This site on Immunity protein 22 poses a mixed chemical problem: acidic side chains lie among aromatic rings and exposed backbone. A binder must cover that surface while compensating polar groups for the water they lose.

Target sequence: MEKEGAVSLWVGNVQSSEELDRLLTVSYTDEGYFIPSIFAKHFGIRRYDDAVREAEYYEEASNNLNQLLEGFSYDDEIVLRFTALLQEGLTDDFNAVVLLYNFMYTEELLEATIQSNYFRFLGAVEYQ

Starting binder, a 63-residue miniprotein: MDIERIVREGLARMKDPTPLQAARFRKRLAEAVAEVERSGFRYGAAQRYFENGRPYFEVYPVR

The predicted pose of the binder on its target:
């Protein structure tokens, strides 16, 4: 659900930067209505502000949350809060990050494989 | 609105953005414009800011 001040975090193992970009691409109908990305559709996300979606692909996978989140909006705040949320940290390495700002993910599906690209929802925190 | 102006003003508002922050901002804006144009529309654009002043943008289809 859209929620000002919240940010939802996914990590993943994806085939390439180009694959990540393709899964996150949005489009519009002939009437100009928003069409969610392939990623969003698989997670049951119907309405979100893609202008405040951030993502990155890393050539080398990492389990270091600080490294994975570096340079994103509110990175100091969200690293601290996701570190507290996860407590045990990440036990697996990931080469992709997807952040959806002003959105709180509340669906039941917490992980998915989308055309051989794996994603896991890690949670949502307040960035403000 | 001029896309280069949105980039220039947004990066200036960041105050000493890292190369990574600048690259991500440019990439997201370019992608948003491409998505609108690829769908068969002209785009409208506006500079937007989070409450703490960190920039983002609004890009939307226009007939």
């Amino acid at each position: 659900m859209e929620k000002e001040g919240a940010v939802s975090l996914w990590v993943g193992n994806v085939q390439s930067s180009e694959e990540l970009d393709r899964l996150l691409t949005v489009s519009y109908t002939d009437e100009g209505y928003f069409i969610p990305s392939i990623f969003a559709k698989h997670f049951g996300i119907r309405r979100y502000d893609d202008a405040v979606r951030e993502a990155e692909y890393y050539e080398e996978a990492s389990n270091n949350l600080n490294q994975l989140l570096e340079g994103f909006s509110y990175d100091d705040e969200i690293v601290l809060r996701f570190t507290a949320l996860l407590q045990e940290g990440l036990t697996d390495d990931f080469n992709a990050v997807v952040l959806l700002y002003n959105f709180m993910y509340t669906e039941e599906l917490l992980e998915a494989t989308i055309q051989s690209n794996y994603f896991r929802f890690l949670g949502a925190v307040e960035y403000q | 609105m001029d896309i280069e102006r949105i980039v220039r003003e947004g990066l200036a508002r960041m105050k000493d953005p890292t190369p990574l922050q600048a690259a991500r901002f440019r990439k997201r804006l370019a992608e948003a414009v491409a998505e609108v144009e690829r769908s068969g529309f002209r785009y409208g654009a506006a500079q937007r800011y989070f409450e703490n002043g960190r920039p983002y943008f609004e890009v939307y289809p226009v007939r």

All structures and binding changes here are computed predictions, unconfirmed by measurement. Each mutant is made from, and compared with, the baseline, meaning the best design so far. Mutations always refer to the binder.

Does the mutant with Glu35Lys, Glu51Asn and Asn52Val gain or lose affinity?

Result: It is predicted to lose affinity, so the baseline stays. In helix 2, Glu35 hydrogen-bonds to the backbone of target Val26 and lies near target Asp50. In a binder loop, Glu51 makes little contact, while Asn52 hydrogen-bonds to target Tyr74. Valine's side chain cannot make such a bond, but the mutant has no reliable modelled placement, and no single mutation can be blamed.

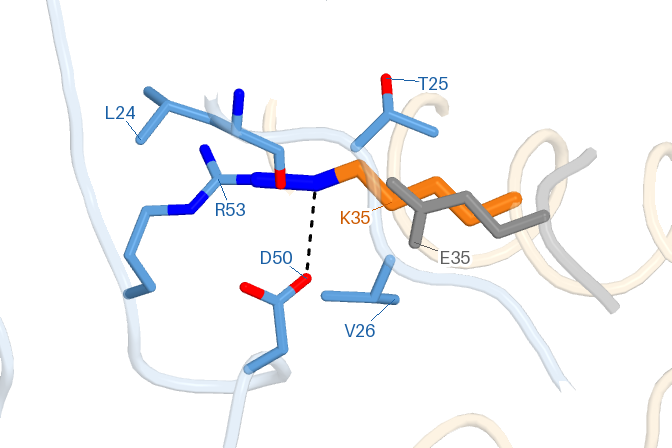
Glu35Lys near target Thr25, Val26 and Asp50, with the old side chain gray, the new one orange and target residues blue. In every panel, a dashed line is a polar contact in that particular model; the text goes by what most predictions agree on, which may be fewer bonds.

Is Arg54Tyr likely to harm binding?

Result: No, it is predicted to be about neutral, and it is not kept. In strand 2, Arg54 rests against target Ser73. Tyrosine keeps that contact and also reaches target Tyr74, but the added packing brings no clear benefit.

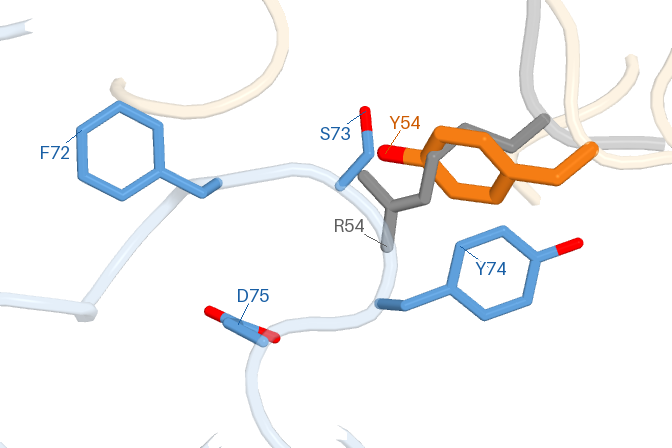
Arg54Tyr beside target Phe72, Ser73, Tyr74 and Asp75.

Is Arg28Asn worth synthesizing if the goal is tighter binding?

Result: No, it is expected to bind worse. From helix 2, Arg28 forms a salt bridge with target Asp50 and hydrogen-bonds to the backbone of target Asp50 and Arg53. The mutant's position is uncertain, but a short, neutral asparagine probably cannot replace this network. The arginine stays.

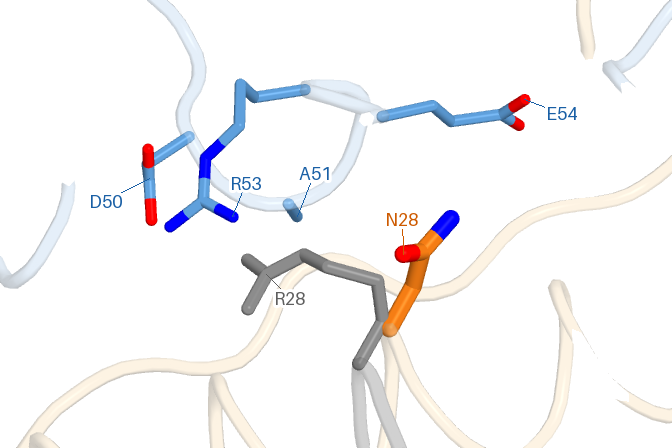
Arg28Asn beside target Asp50, Ala51 and Arg53.

Can I order Arg28Gln, Phe41Asp and Phe50Trp together without losing binding?

Result: No, predicted binding drops, and the baseline stands. Besides removing the charge of Arg28, this set alters loop residue Phe41, which lies against target Gly32, and enlarges Phe50 in strand 1, which sits among target Val52, Tyr74 and Tyr127. Lost charge pairing or disturbed packing could be responsible, though no dependable complex emerges.

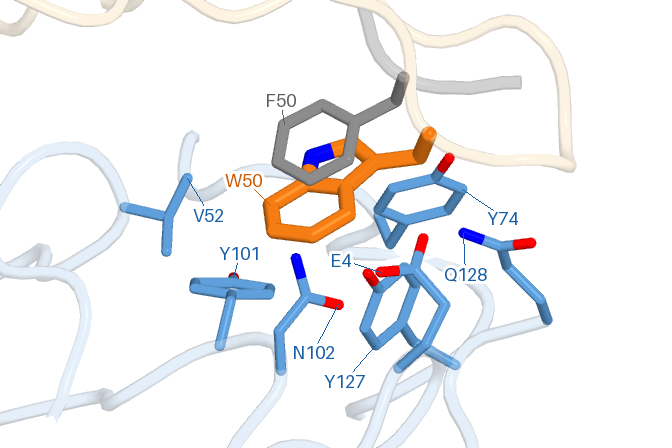
Phe50Trp, laid onto the baseline pose, among target Val52, Tyr74, Tyr101 and Tyr127.

Does combining Leu20Phe, Arg54Lys and Phe57Met raise or lower affinity?

Result: It lowers predicted affinity and is set aside. Leu20 in helix 2 touches target Glu70, Arg54 touches target Ser73, and Phe57 in strand 2 only grazes target Ala51. These modest contacts do not explain the loss, and the new ones cannot be assigned.

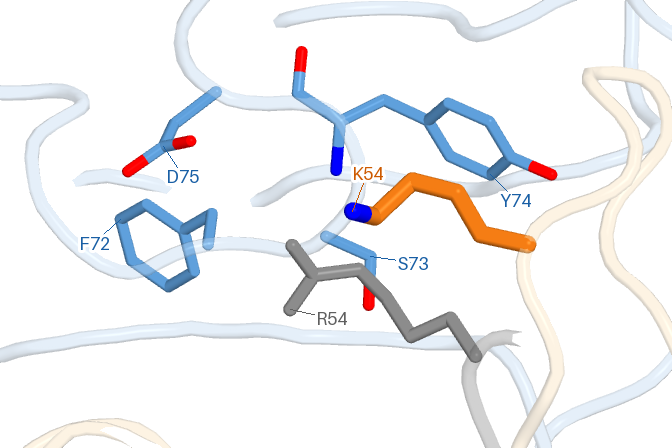
Arg54Lys, laid onto the baseline pose, near target Ser73 and Tyr74.

Are Arg24Met, Glu35Asp and Phe41Ile together likely to harm binding?

Result: Yes, they are predicted to be harmful and are not kept. From helix 2, Arg24 forms a salt bridge with target Glu56, lies against target Phe72, and hydrogen-bonds to the target's Tyr58 and Glu70 backbone. Methionine cannot reproduce those polar links, making it a plausible cause. However, the binder also changes at 35 and 41, and its placement is unresolved.

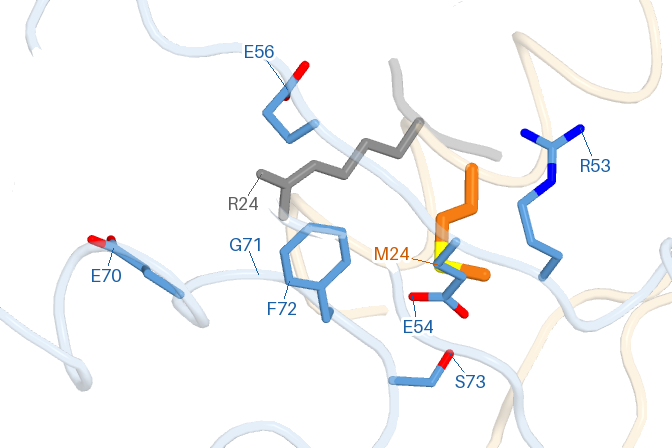
Arg24Met, laid onto the baseline pose, near target Glu56, Glu70 and Phe72.

For tighter binding, is the mutant with Glu35Lys, Glu51Thr and Phe57His worth making?

Result: No, modelled binding is weaker, so the baseline remains. Lysine at 35 might seem a natural partner for target Asp50, and binder positions 51 and 57 had little contact to lose. Yet both mutants with Lys35 lack a trustworthy pose, which casts suspicion on it without isolating it.

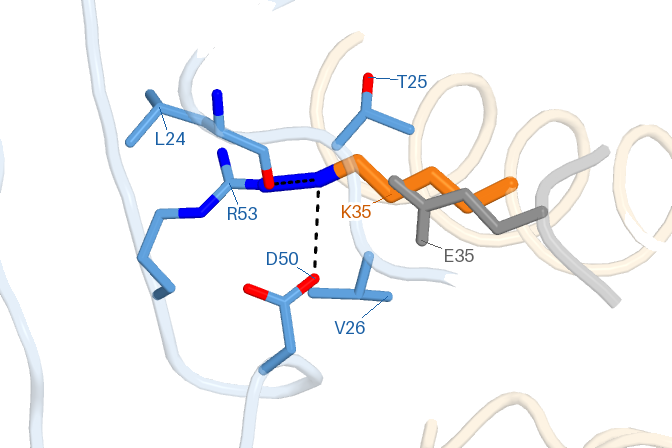
Glu35Lys near target Val26, Asp50 and Arg53.

Can I order Leu20Tyr, Glu35Asn and Arg54Lys without worrying about binding?

Result: No, binding is expected to fall, and the set is dropped. It puts a ring where leucine met target Glu70, removes a negative charge near target Asp50, and replaces the arginine beside target Ser73. With no reliable structure, the cause stays open.

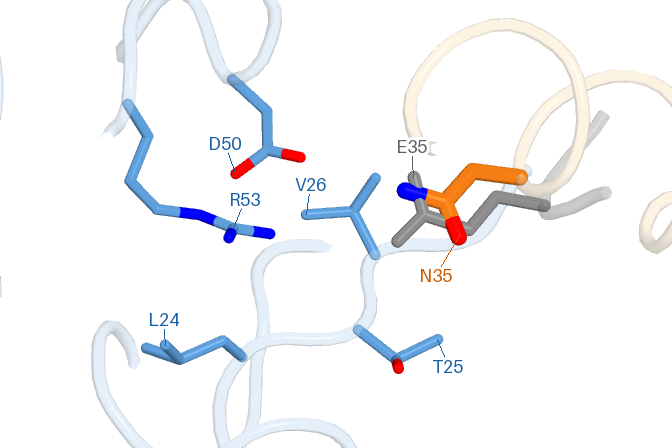
Glu35Asn near target Thr25, Val26 and Asp50.

Does the mutant with Arg28Gln, Phe41His and Arg54Leu gain or lose affinity?

Result: It loses computed affinity and is not kept. Glutamine cannot form the salt bridge that Arg28 makes with target Asp50, a reason consistent with the earlier replacements there. The changes beside target Gly32 and Ser73 may also matter, since the mutant's contacts are unknown.

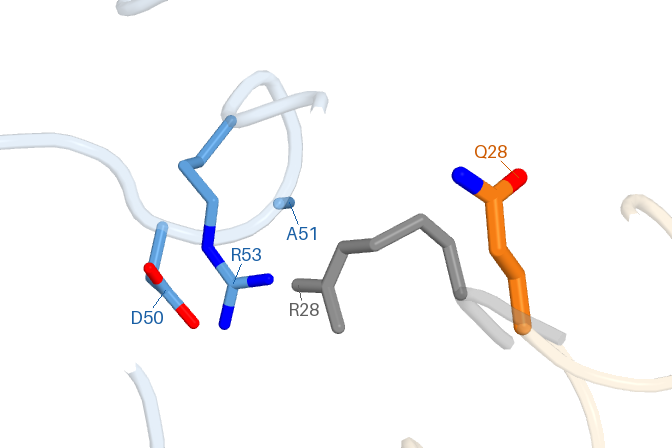
Arg28Gln, laid onto the baseline pose, beside target Asp50, Ala51 and Arg53.

Is Glu35Asp alone likely to harm binding?

Result: No, it gives a large predicted gain and becomes the baseline. Aspartate keeps the backbone hydrogen bond and packing with target Val26 and remains near target Asp50, so the like-charge pairing persists. Elsewhere, Phe50 gains contact with target Ser73, the Asn52 backbone bonds to target Tyr74, and Arg54 bonds to the backbone of target Gly71. The shorter side chain may let the binder settle more snugly. In the earlier triple mutant, Arg24Met or Phe41Ile presumably masked this benefit.

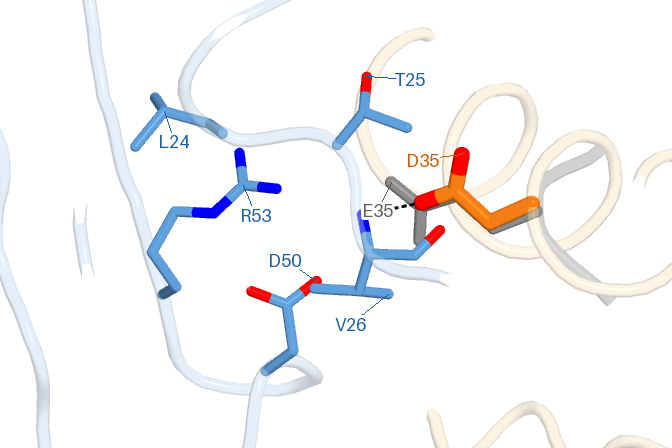
Glu35Asp near target Thr25, Val26 and Asp50.

Is the combination of Leu20Phe, Arg24Lys and Phe50Met worth synthesizing for tighter binding?

Result: No, it is predicted to bind far worse, and the baseline holds. Leu20 now makes only glancing contact, but Arg24 and Phe50 are deeply engaged. Lysine keeps the charge without arginine's broad hydrogen-bonding group, and methionine removes a ring from among the target's tyrosines. Either could matter, although the complex cannot be modelled with confidence.

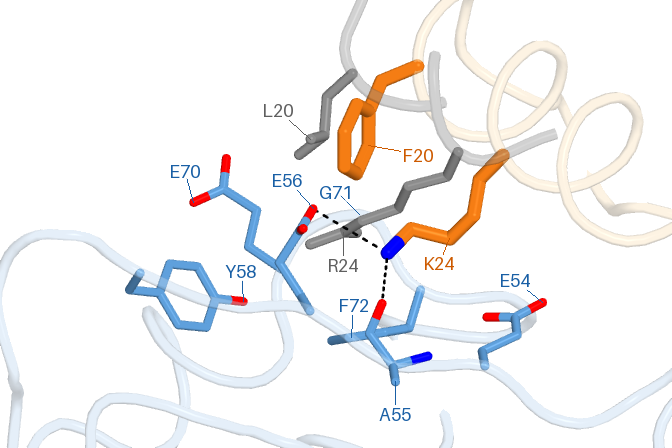
Arg24Lys and Leu20Phe near target Glu56, Tyr58, Glu70 and Phe72.

Can I order Arg24Gln, Arg28Lys and Phe41Thr without risking binding?

Result: No, predicted binding falls sharply, so none is kept. Both arginines that pair with target Glu56 and Asp50 are replaced, along with the ring against target Asp30 and Gly32. No convincing pose results, plausibly because two polar networks are disturbed at once.

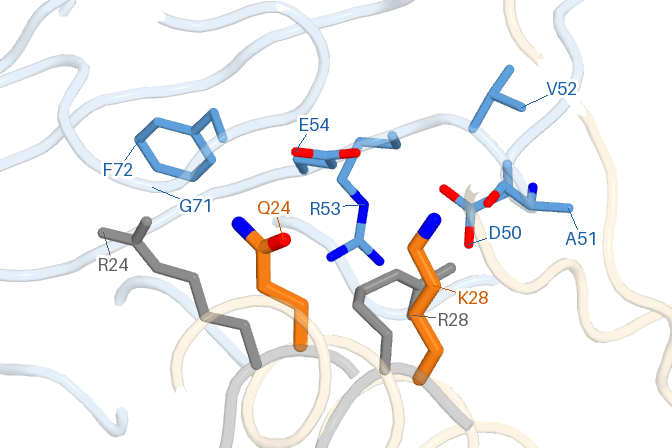
Arg24Gln and Arg28Lys, laid onto the baseline pose, near target Asp50, Arg53 and Phe72.

Does Ala32Lys gain or lose affinity?

Result: It loses a great deal of predicted affinity, and alanine stays. Ala32 in helix 2 has no steady target contact, whereas lysine packs against target Asp50 and forms a salt bridge with it. These contacts do not explain the loss. Lysine might compete with binder Arg28 for the same acid, so an extra salt bridge need not be a net gain.

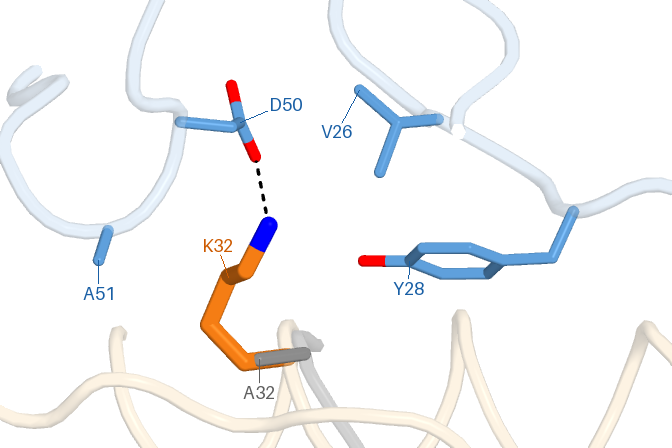
Ala32Lys among target Val26, Tyr28, Asp50 and Ala51.

Are Arg54Met, Tyr56His and Phe57Tyr likely to harm binding?

Result: Yes, this strand 2 set weakens modelled binding and is dropped. Met54 trades hydrogen bonds with target Gly71 and Ser73 for contacts with target Tyr74, Tyr101 and Tyr127. His56 keeps target Val52 but exchanges target Ala51 for a bond to target Asp49, while Tyr57 remains marginal. Binder Asn52 also loses its packing and backbone bond with target Tyr74, suggesting that the rearrangement costs more than it returns.

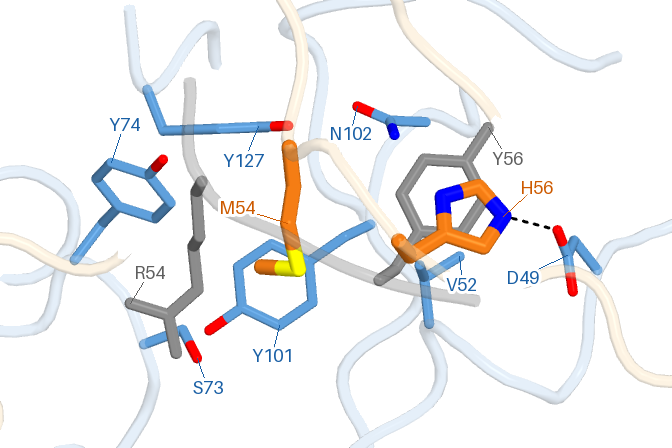
Arg54Met and Tyr56His near target Asp49, Val52 and Tyr74, with the old binder laid onto the new pose.

Is Glu31Gln worth synthesizing for tighter binding?

Result: Yes, predicted binding improves, and the mutation joins Glu35Asp in the baseline. In helix 2, Glu31 forms a salt bridge with target Arg53 but also sits near the negative target Asp21. Glutamine gives up the bridge and hydrogen-bonds to that aspartate, while binder Asp35 gains contact with target Thr25. Turning a repulsion into a hydrogen bond apparently outweighs the lost ion pair.

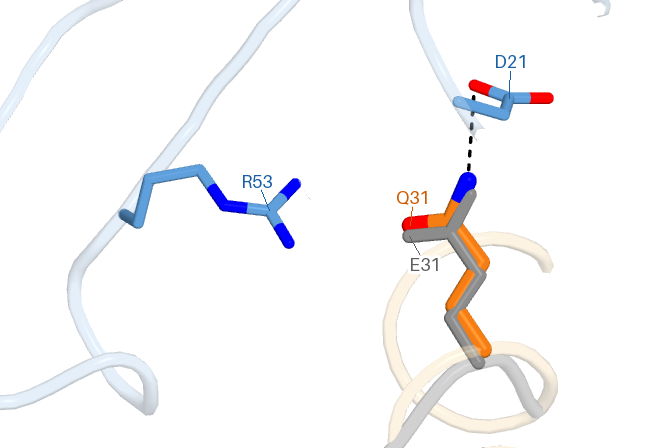
Glu31Gln with target Asp21 and Arg53.

Can I order Phe41His, Gln47Leu and Glu51Pro without losing binding?

Result: Yes, binding is expected to improve greatly, and all three enter the baseline. Phe41 lay across the target from Tyr28 to Gly32, whereas His41 rests on target Asp30 and hydrogen-bonds to the backbone of target Thr29. Pro51 removes a negative charge near target Glu4 and touches target Gln128. Position 47, in strand 1, has no steady contact either way. Binder Asn52 and Arg54 gain bonds to the target backbone around Ser73, although some contacts disappear, including that of Phe50 with target Tyr127. Proline may steady its loop, but the credit cannot be divided.

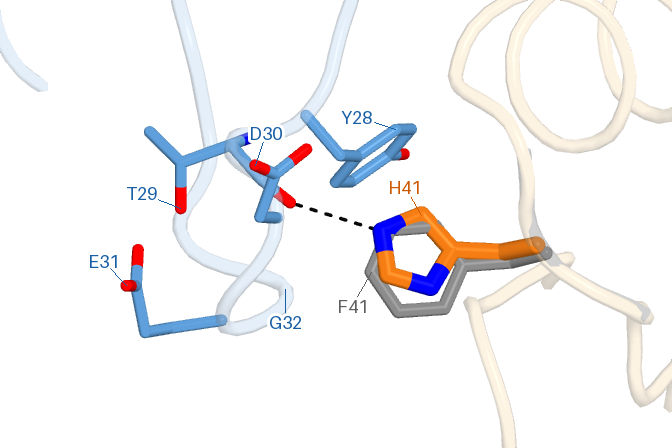
Phe41His beside target Tyr28, Thr29, Asp30 and Gly32.

Does the mutant with Asp35Val, His41Ile and Asn52Arg gain or lose affinity?

Result: It shows a large predicted loss and is set aside. Val35 and Ile41 both touch target Tyr28 but give up the bonds to the backbone of target Val26 and Thr29. Arg52 trades its bond to the backbone of target Ser73 for one to target Tyr127 and a salt bridge with target Glu77. Binder Ser39 also lets go of target Tyr28. The new contacts seem unable to replace the original backbone bonds.

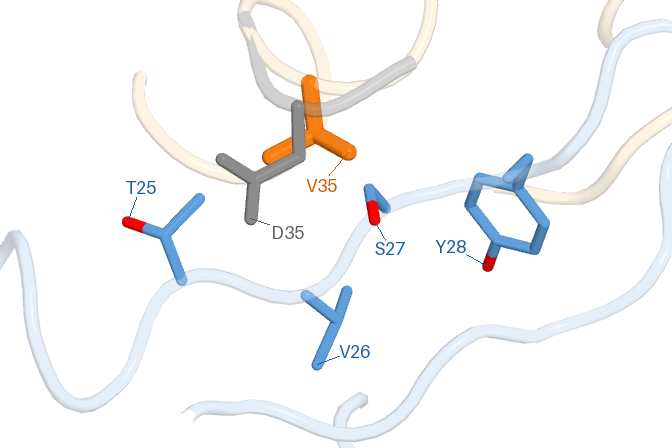
Asp35Val beside target Thr25, Val26, Ser27 and Tyr28.

Are Gln21Ser, Arg28His and Ser39Gln likely to harm binding?

Result: Yes, these helix 2 mutations are predicted to be very harmful and are not kept. Ser21 scarcely reaches target Gly71, which glutamine touched. His28 retains the backbone bonds but loses the salt bridge with target Asp50, and Gln39 touches target Tyr28 without bonding to its backbone. Each loss could contribute.

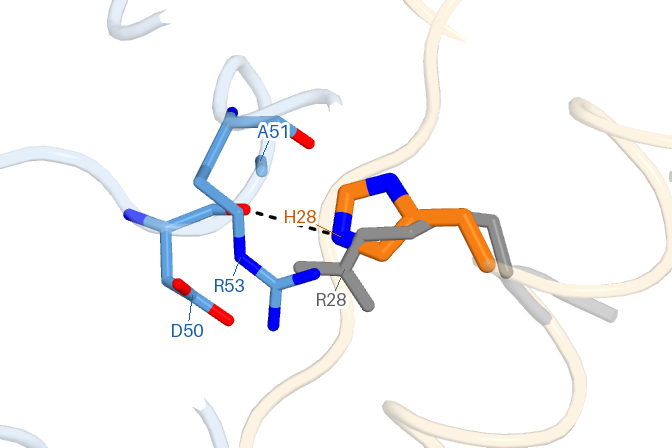
Arg28His beside target Asp50, Ala51 and Arg53.

Is Leu20Lys worth making for tighter binding?

Result: Probably not, as computed binding is about unchanged, and leucine stays. Leu20 only brushes target Glu56 and Glu70, while lysine packs against the former. Binder Arg24 swaps its bond to target Tyr58 for one to the backbone of target Gly71, so the small changes may cancel.

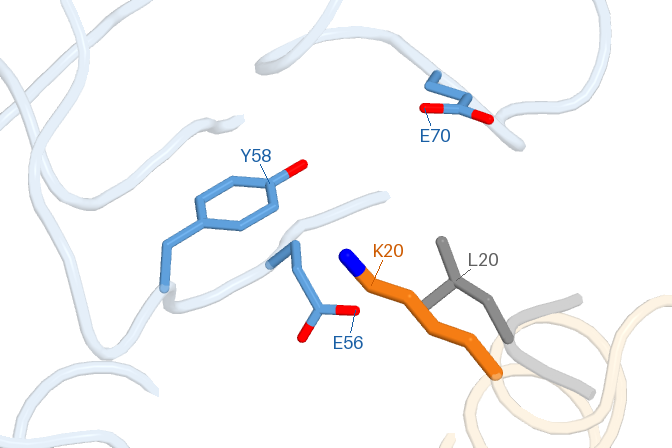
Leu20Lys near target Glu56, Tyr58 and Glu70.

The best design carries Glu31Gln, Glu35Asp, Phe41His, Gln47Leu and Glu51Pro. Its interface is modelled with confidence, and it is predicted to bind far better than the starting binder.

Final sequence: MDIERIVREGLARMKDPTPLQAARFRKRLAQAVADVERSGHRYGAALRYFPNGRPYFEVYPVR

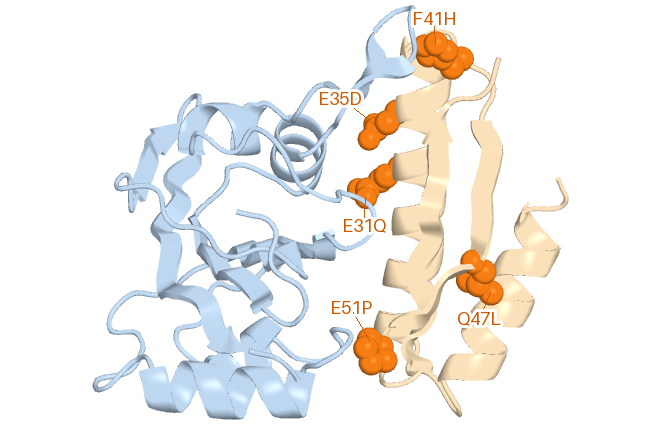
The whole final complex, with the target pale blue, the binder pale orange and side chains that differ from the start as orange spheres.

The predictions favor a binder whose helix 2 presents arginines at 24 and 28, each pairing with a target acid (Glu56 and Asp50, respectively) while bonding to target backbone. Every mutant replacing either fares worse, though only position 28 is tested alone. They also favor a neutral amide at 31, facing target Asp21, and a short aspartate at 35, bonding to the backbone of target Val26. Single mutations support both choices.

On less direct evidence, the predictions favor polar side chains that reach target backbone at binder Ser39, His41 and Asn52, a phenylalanine at 50 against target Val52 and nearby tyrosines, and Pro51 in the adjoining loop. His41, Leu47 and Pro51 are supported only as a set. Binder positions 20 and 54 each tolerate the single replacement tried there.

The changes to avoid are removing either anchoring arginine, putting lysine in place of the small Ala32, and trading hydrogen bonds to the target backbone for hydrophobic contact. Although the site is acidic, adding positive charge brings no predicted gain in any mutant that tries it.